The target is an RNA polymerase sigma-70 region 4 domain-containing protein from the Terrabacteria group.

Target sequence: MDAKEYLSQIRKLEHKIYYMKLRYEEYEKMSLTIPGPTYGEKIGTNPNRNTDAPFLKWLYKKDELERDIIALEEKLKIIKTDVILKIEKIDNESYKTILIKRYFERKTWDEIATIIFVSRSTVKRWHEEAINILNKKVIV

Starting minibinder sequence: QEELRRLFFELYEKYERSGGDEGYYMAAQAVMILLEAQENGDDADDVEEQLEDLAEAAAEEHQ

Predicted starting complex, target first:
């Protein structure tokens, strides 16, 4: 696995989780939306019994999705921990800072340049070198 | 904003239903940049830089 692909797993997984949470909100809304009540009550009956099936369907979908979200959040924690441990093996504090600010904090190249007091082009050059170190020395 | 959240949702859904079409994925990522800018208070220059970085990454992937 290439180091850029390895680092991009964090953002890819975060966006998949965000998507799944949006679906969770949709299913939750569906599970709380009772189909329009039966017009007029019939004598001697409680007409609400037919709303349970659609409500339960969305509840089951919501519960299944929640388990999937939790599993992905645990996977994300494991990936983040592994990435941090590999970054910490780089023997250059500026390179480590660039990787963390870029891939965990989502800073732009110019923001990183300001933080470490170098030019944008230097940040991009040092980022390329940090990636090269990960590919050759750490991911082995 | 709810409009951007819905747009991200629709694009990501198309990405998954297409079996991983990178065009839908890149579009979803661009919308995500806008969503995060609203939440974090990023200004237009920050957003422009993030979109340029996204486009640059997409071009590298196709070489």
């Amino acid at each position: 696995m290439d180091a850029k692909e390895y680092l991009s797993q964090i953002r890819k997984l975060e966006h998949k989780i965000y998507y799944m949470k949006l679906r969770y909100e949709e299913y939750e809304k569906m599970s709380l939306t009772i189909p329009g009540p039966t017009y007029g009550e019939k004598i001697g009956t409680n007409p609400n019994r037919n709303t349970d099936a659609p409500f339960l369907k969305w509840l089951y979908k919501k519960d299944e999705l929640e388990r999937d979200i939790i599993a992905l959040e645990e996977k994300l924690k494991i990936i983040k921990t592994d990435v941090i441990l590999k970054i910490e093996k780089i023997d250059n504090e500026s390179y480590k800072t660039i990787l963390i600010k870029r891939y965990f904090e989502r800073k732009t190249w110019d923001e990183i340049a300001t933080i470490i007091f170098v030019s944008r082009s230097t940040v991009k050059r040092w980022h390329e070198e940090a990636i090269n170190i990960l590919n050759k020395k750490v991911i082995v | 904003q709810e409009e951007l959240r819905r747009l991200f949702f629709e694009l990501y859904e198309k990405y998954e239903r297409s079996g991983g079409d990178e065009g839908y994925y890149m579009a979803a990522q661009a919308v995500m940049i806008l969503l995060e800018a609203q939440e974090n208070g990023d200004d237009a220059d920050d957003v422009e830089e993030q979109l340029e970085d996204l486009a640059e990454a997409a071009a590298e992937e196709h070489q």

All structures and binding outcomes here come from prediction rather than measurement.

What does F8->E do in the binder's first helix? It is predicted to be severely damaging compared with the template, the best design so far. F8 lies against target Y18 and Y19, whereas the E8 variant has no reliable binding pose. A charged carboxylate is probably a poor replacement for a ring among aromatic neighbors.

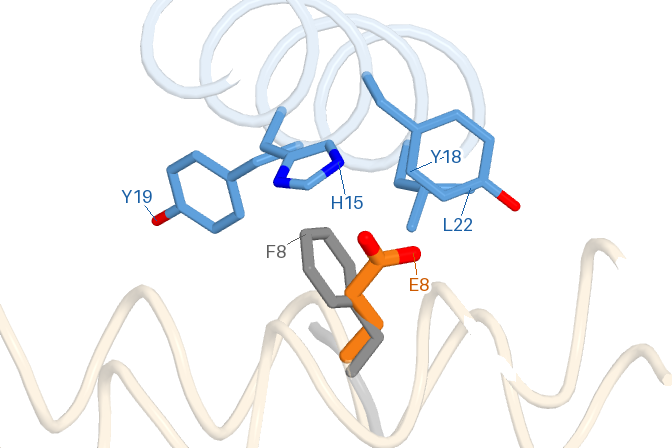
F8->E laid onto the template's pose near target H15, Y18, Y19 and L22, with the old side chain gray, the new one orange and target residues blue. Throughout, dashed lines are the polar contacts of just the one model drawn; only those that persist from model to model count as bonds in the text.

How does Q50->M fare in the third helix? It is predicted to be tolerated, with no real gain. Methionine rests on target T108 just as glutamine does, so this contact seems not to need the amide.

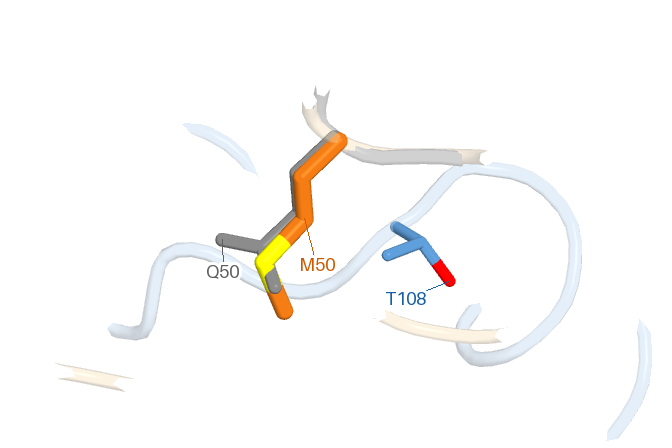
Q50->M beside target T108.

What follows from E13->D in the first helix? The computed effect is neutral. The shorter acid keeps the packing against target Y19 and adds a hydrogen bond to it, but that is not enough to displace the template.

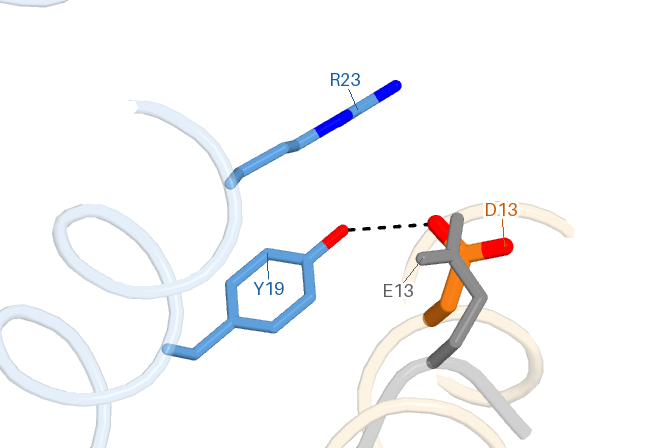
E13->D with target Y19 and R23.

What happens when R5->E reverses a charge in the first helix? The variant is predicted to bind about as well as the template. The salt bridge to target E25 gives way to a hydrogen bond with target Y18, suggesting that the bridge is replaceable.

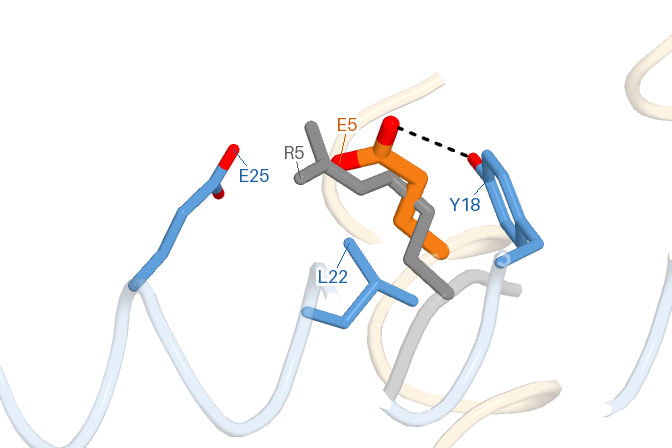
R5->E with target Y18, L22 and E25.

How does the third helix respond to E49->L? The substitution is predicted to be tolerated and is not kept. E49 hydrogen-bonds to target T108 but also sits against the like-charged D110, while leucine hardly reaches either. Losing a bond and relieving a repulsion may cancel out. Among other shifts, target R120 swaps its salt bridge from binder D53 to E56.

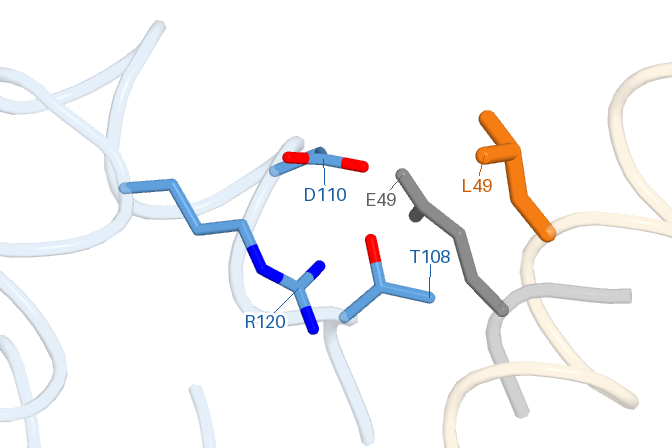
E49->L with target T108, D110 and R120.

What about R5->K, which keeps the positive charge? This is computed to make little difference, and the template stands. Lysine gives up the bridge to target E25 and leans on target L22, as binder F8 now does too. Again, that bridge looks dispensable.

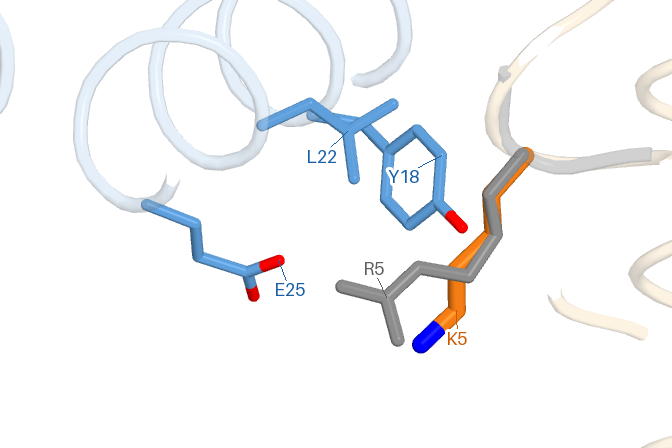
R5->K with target Y18, L22 and E25.

What does E36->D do in the second helix? It is predicted to be tolerated, without benefit. E36 forms salt bridges with target R11 and R106, while the shorter aspartate only grazes R106. Binder Q29 also loses its hydrogen bond to target H15, and binder F8 gains contact with target L22. An acid near the arginines may suffice even without close pairing.

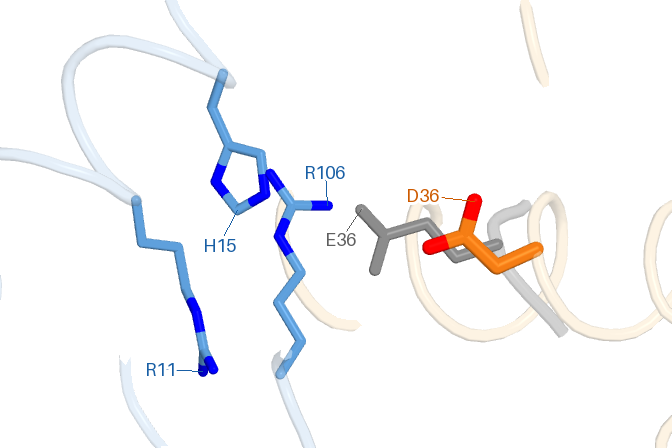
E36->D with target R11, H15 and R106.

How does R5->I/Y25->Q, spanning the first two helices, turn out? The pair is computed to be highly unfavorable. In the template, R5 pairs with target E25 and Y25 rests on target K12, but the variant cannot be placed with confidence. Since position 5 accepts glutamate and lysine, the lost tyrosine ring is a reasonable suspect, although isoleucine could also be responsible.

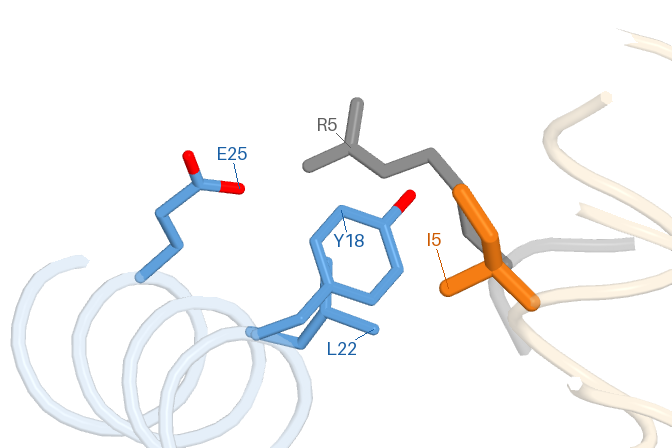
The R5->I substitution with target Y18, L22 and E25.

What is the effect of E36->M in the second helix? It is predicted to be very damaging, leaving no dependable pose. Methionine has roughly glutamate's reach but no charge to offer target R11 and R106. Given that aspartate is tolerated, charge seems to matter more than length.

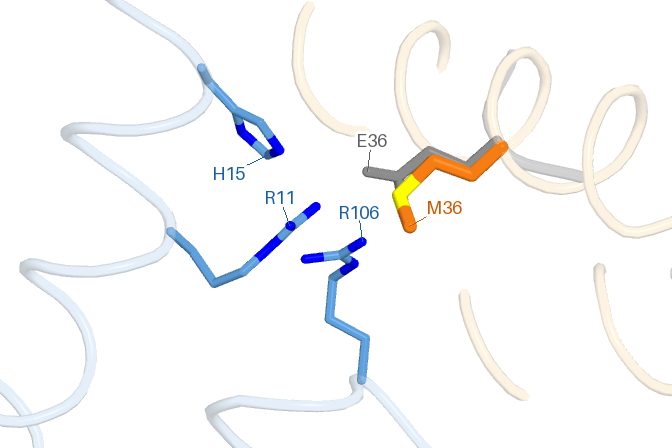
E36->M laid onto the template's pose near target R11, H15 and R106.

How does the first helix take F9->W/E13->F? Together they are computed to be strongly unfavorable. F9 lies across target Y19, L22 and R23, and E13 also touches Y19, but the variant's binding mode is uncertain. Larger side chains a helical turn apart may crowd that tyrosine, though neither can be blamed alone.

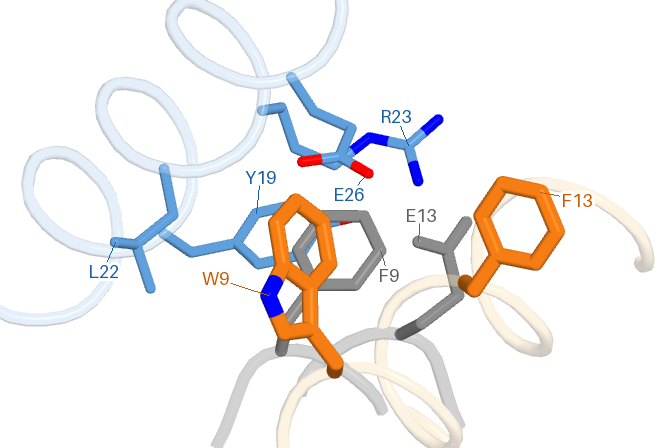
F9->W/E13->F with target Y19, L22, R23 and E26.

And E36->A, back in the second helix? The prediction is heavily unfavorable, with no trustworthy pose. Alanine cannot pair with target R11 or R106. That both a small and a long uncharged residue do badly, while aspartate holds up, points to the negative charge as the useful feature.

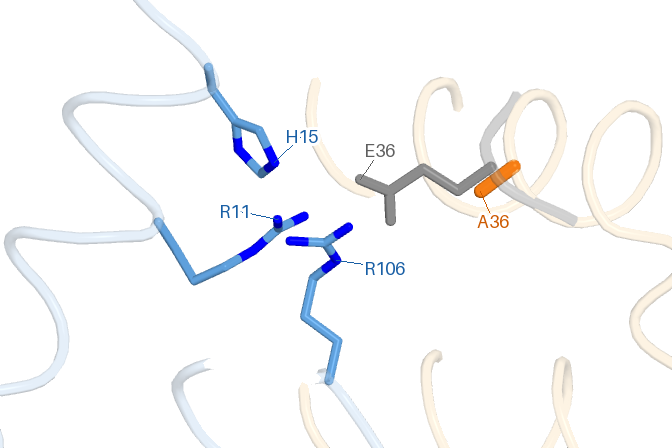
E36->A laid onto the template's pose near target R11, H15 and R106.

What comes of E16->N in the first helix? It is computed to be neutral, so the template stays. E16 only skims target K16, Y19 and R23, whereas asparagine hydrogen-bonds to Y19. Farther away, binder D46 replaces E49 as the hydrogen-bond partner of target T108. As at position 13, a new bond to Y19 brings no net gain.

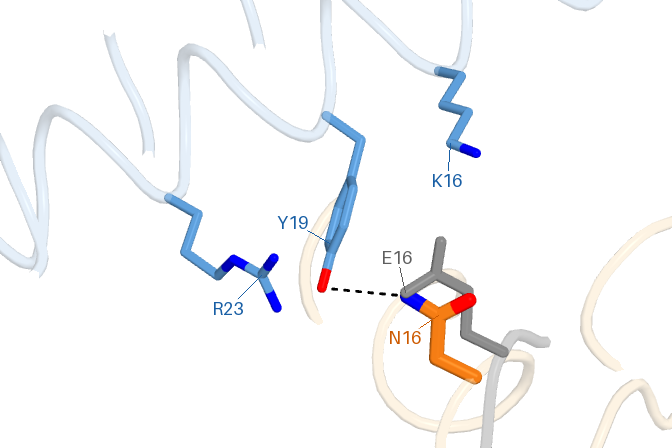
E16->N with target K16, Y19 and R23.

What does Q29->R do in the second helix? It is predicted to be advantageous, and the variant becomes the template. Arginine still lies against target H15 but drops glutamine's hydrogen bond to it. Binder Y25 now packs against that histidine and hydrogen-bonds to it, so the benefit may come from a better arrangement of neighbors. Elsewhere, target R120 trades binder D53 for E56, and binder E36 no longer packs against target R106.

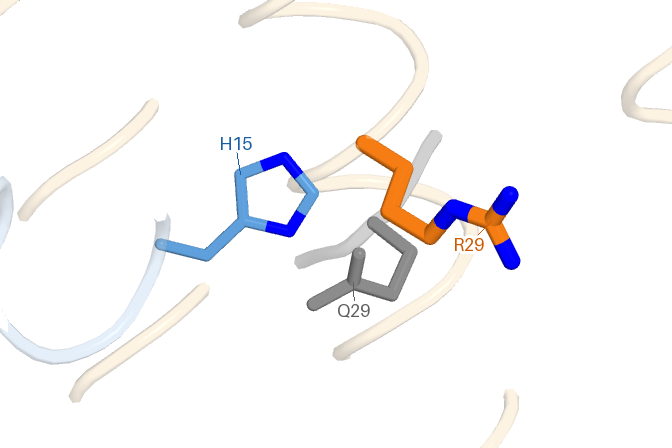
Q29->R beside target H15.

How does F8->W/F9->Y fare in the first helix? The combination is computed to be unfavorable and is dropped. W8 adds target L22 to the contacts F8 makes with H15, Y18 and Y19, and Y9 keeps the partners of F9. In the second helix, however, Y25 loses its hydrogen bond to target H15, L35 leaves target Y18, and E36 loses its bridge to target R11. The bulkier rings may unsettle the overall fit, but the contacts are not conclusive.

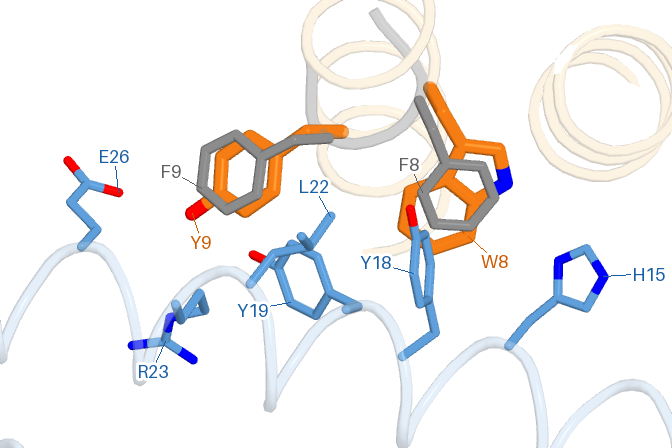
F8->W/F9->Y with target H15, Y18, Y19, L22, R23 and E26.

What happens with D53->W in the third helix? It is predicted to be seriously damaging. Aspartate forms a salt bridge with target R102 and touches T108, while tryptophan packs against target W109 instead. Contact between rings apparently cannot make up for removing a small acid from this basic patch.

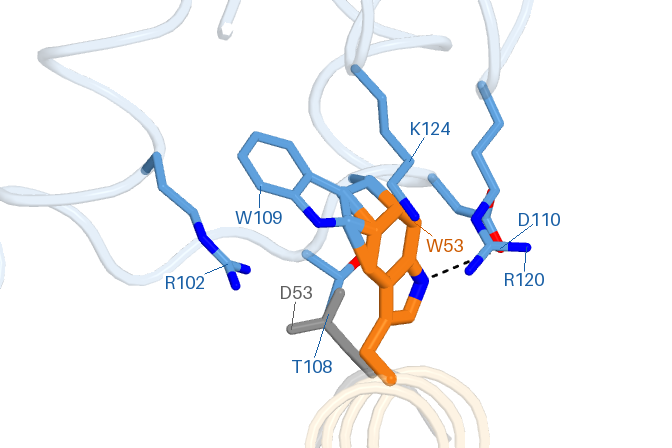
D53->W with target R102, T108, W109, D110, R120 and K124.

How does F8->E behave now that the template carries R29? Once more it is computed to be highly unfavorable. F8 here nestles against target H15, Y18 and Y19, and with glutamate no convincing pose emerges. The preference for a ring over an acid seems to hold in both backgrounds.

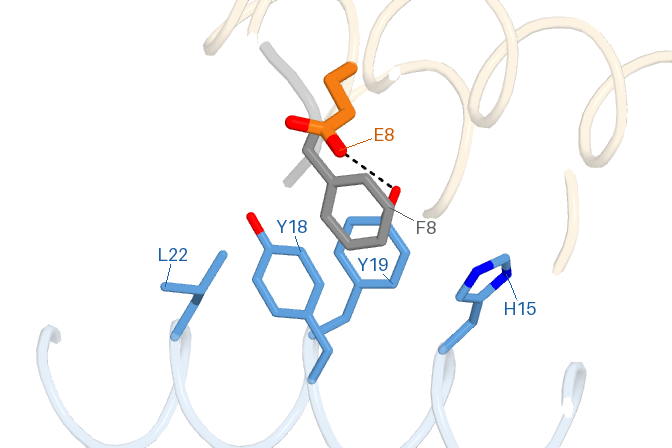
F8->E with target H15, Y18, Y19 and L22.

What does F9->M/M32->R do across the first two helices? The pair is computed to be favorable and is carried forward as the template. Flexible M9 covers target Y19, L22 and R23 as phenylalanine does. R32 keeps methionine's packing on target H15 and Y18 and adds a hydrogen bond to H15, despite lying near the positive R106. Binder F8 gains target L22 and binder E13 bonds to target Y19, while the Y25 bond to target H15 and the E36 bridge to target R11 disappear. Neither substitution is tested alone, so the credit cannot be divided.

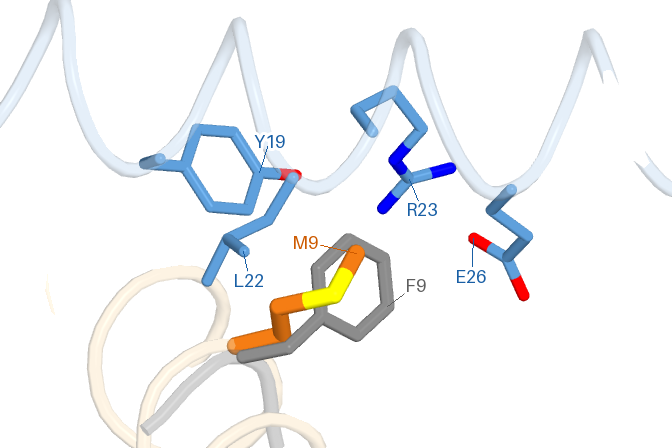
The F9->M substitution with target Y19, L22, R23 and E26.

What is the result of A28->S in the second helix? It is predicted to be advantageous and joins the template. Alanine has no lasting contact with the target, but serine's hydroxyl hydrogen-bonds to target H15 while adding little bulk. Binder F8 also settles against H15 and binder R32 forms a salt bridge with target E14, although binder L35 leaves target Y18. The new polar contacts plausibly account for the gain.

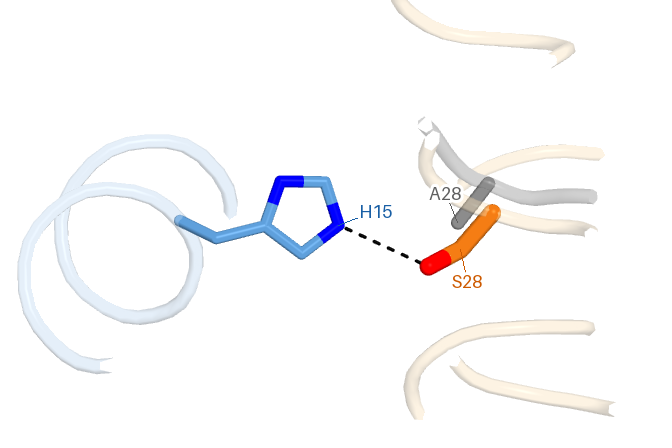
A28->S beside target H15.

The best design overall carries F9->M/A28->S/Q29->R/M32->R. Its modelled interface is confident, and it is predicted to bind far better than the starting minibinder.

Final sequence: QEELRRLFMELYEKYERSGGDEGYYMASRAVRILLEAQENGDDADDVEEQLEDLAEAAAEEHQ

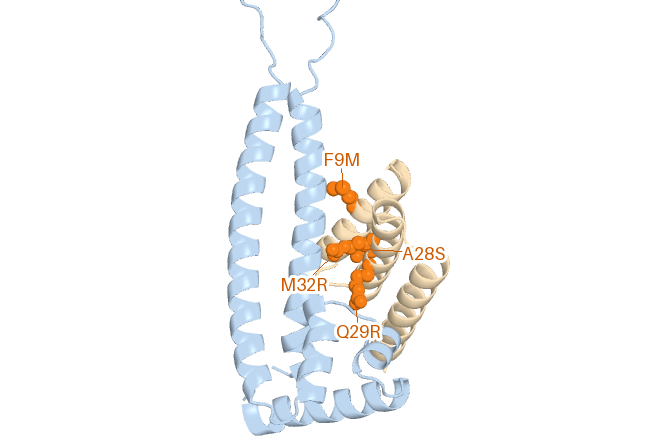
The final complex, with the target pale blue, the binder pale orange and side chains that differ from the start shown as orange spheres.

What does this target want from a binder? In the first helix, the predictions favor nonpolar packing against target Y18, Y19 and L22, with phenylalanine at binder position 8 and methionine or phenylalanine at 9. They disfavor an acid at 8 and both of the paired substitutions that enlarge side chains here.

In the second helix, they favor surrounding target H15 with residues that pack or hydrogen-bond: tyrosine at 25, a small hydroxyl at 28, and arginines at 29 and 32, the latter also reaching target E14. The evidence for 25 and 32 comes only from paired substitutions.

They also favor acids facing the target's arginines, at binder position 36 near R106 and at 53 near R102. Methionine or alanine at 36 and tryptophan at 53 are best avoided. Binder E56 and E60 pair with the target's R120 and K124 patch in the model but are untested. Positions 5, 13, 16, 49 and 50 accept the single substitutions tried, with no predicted gain.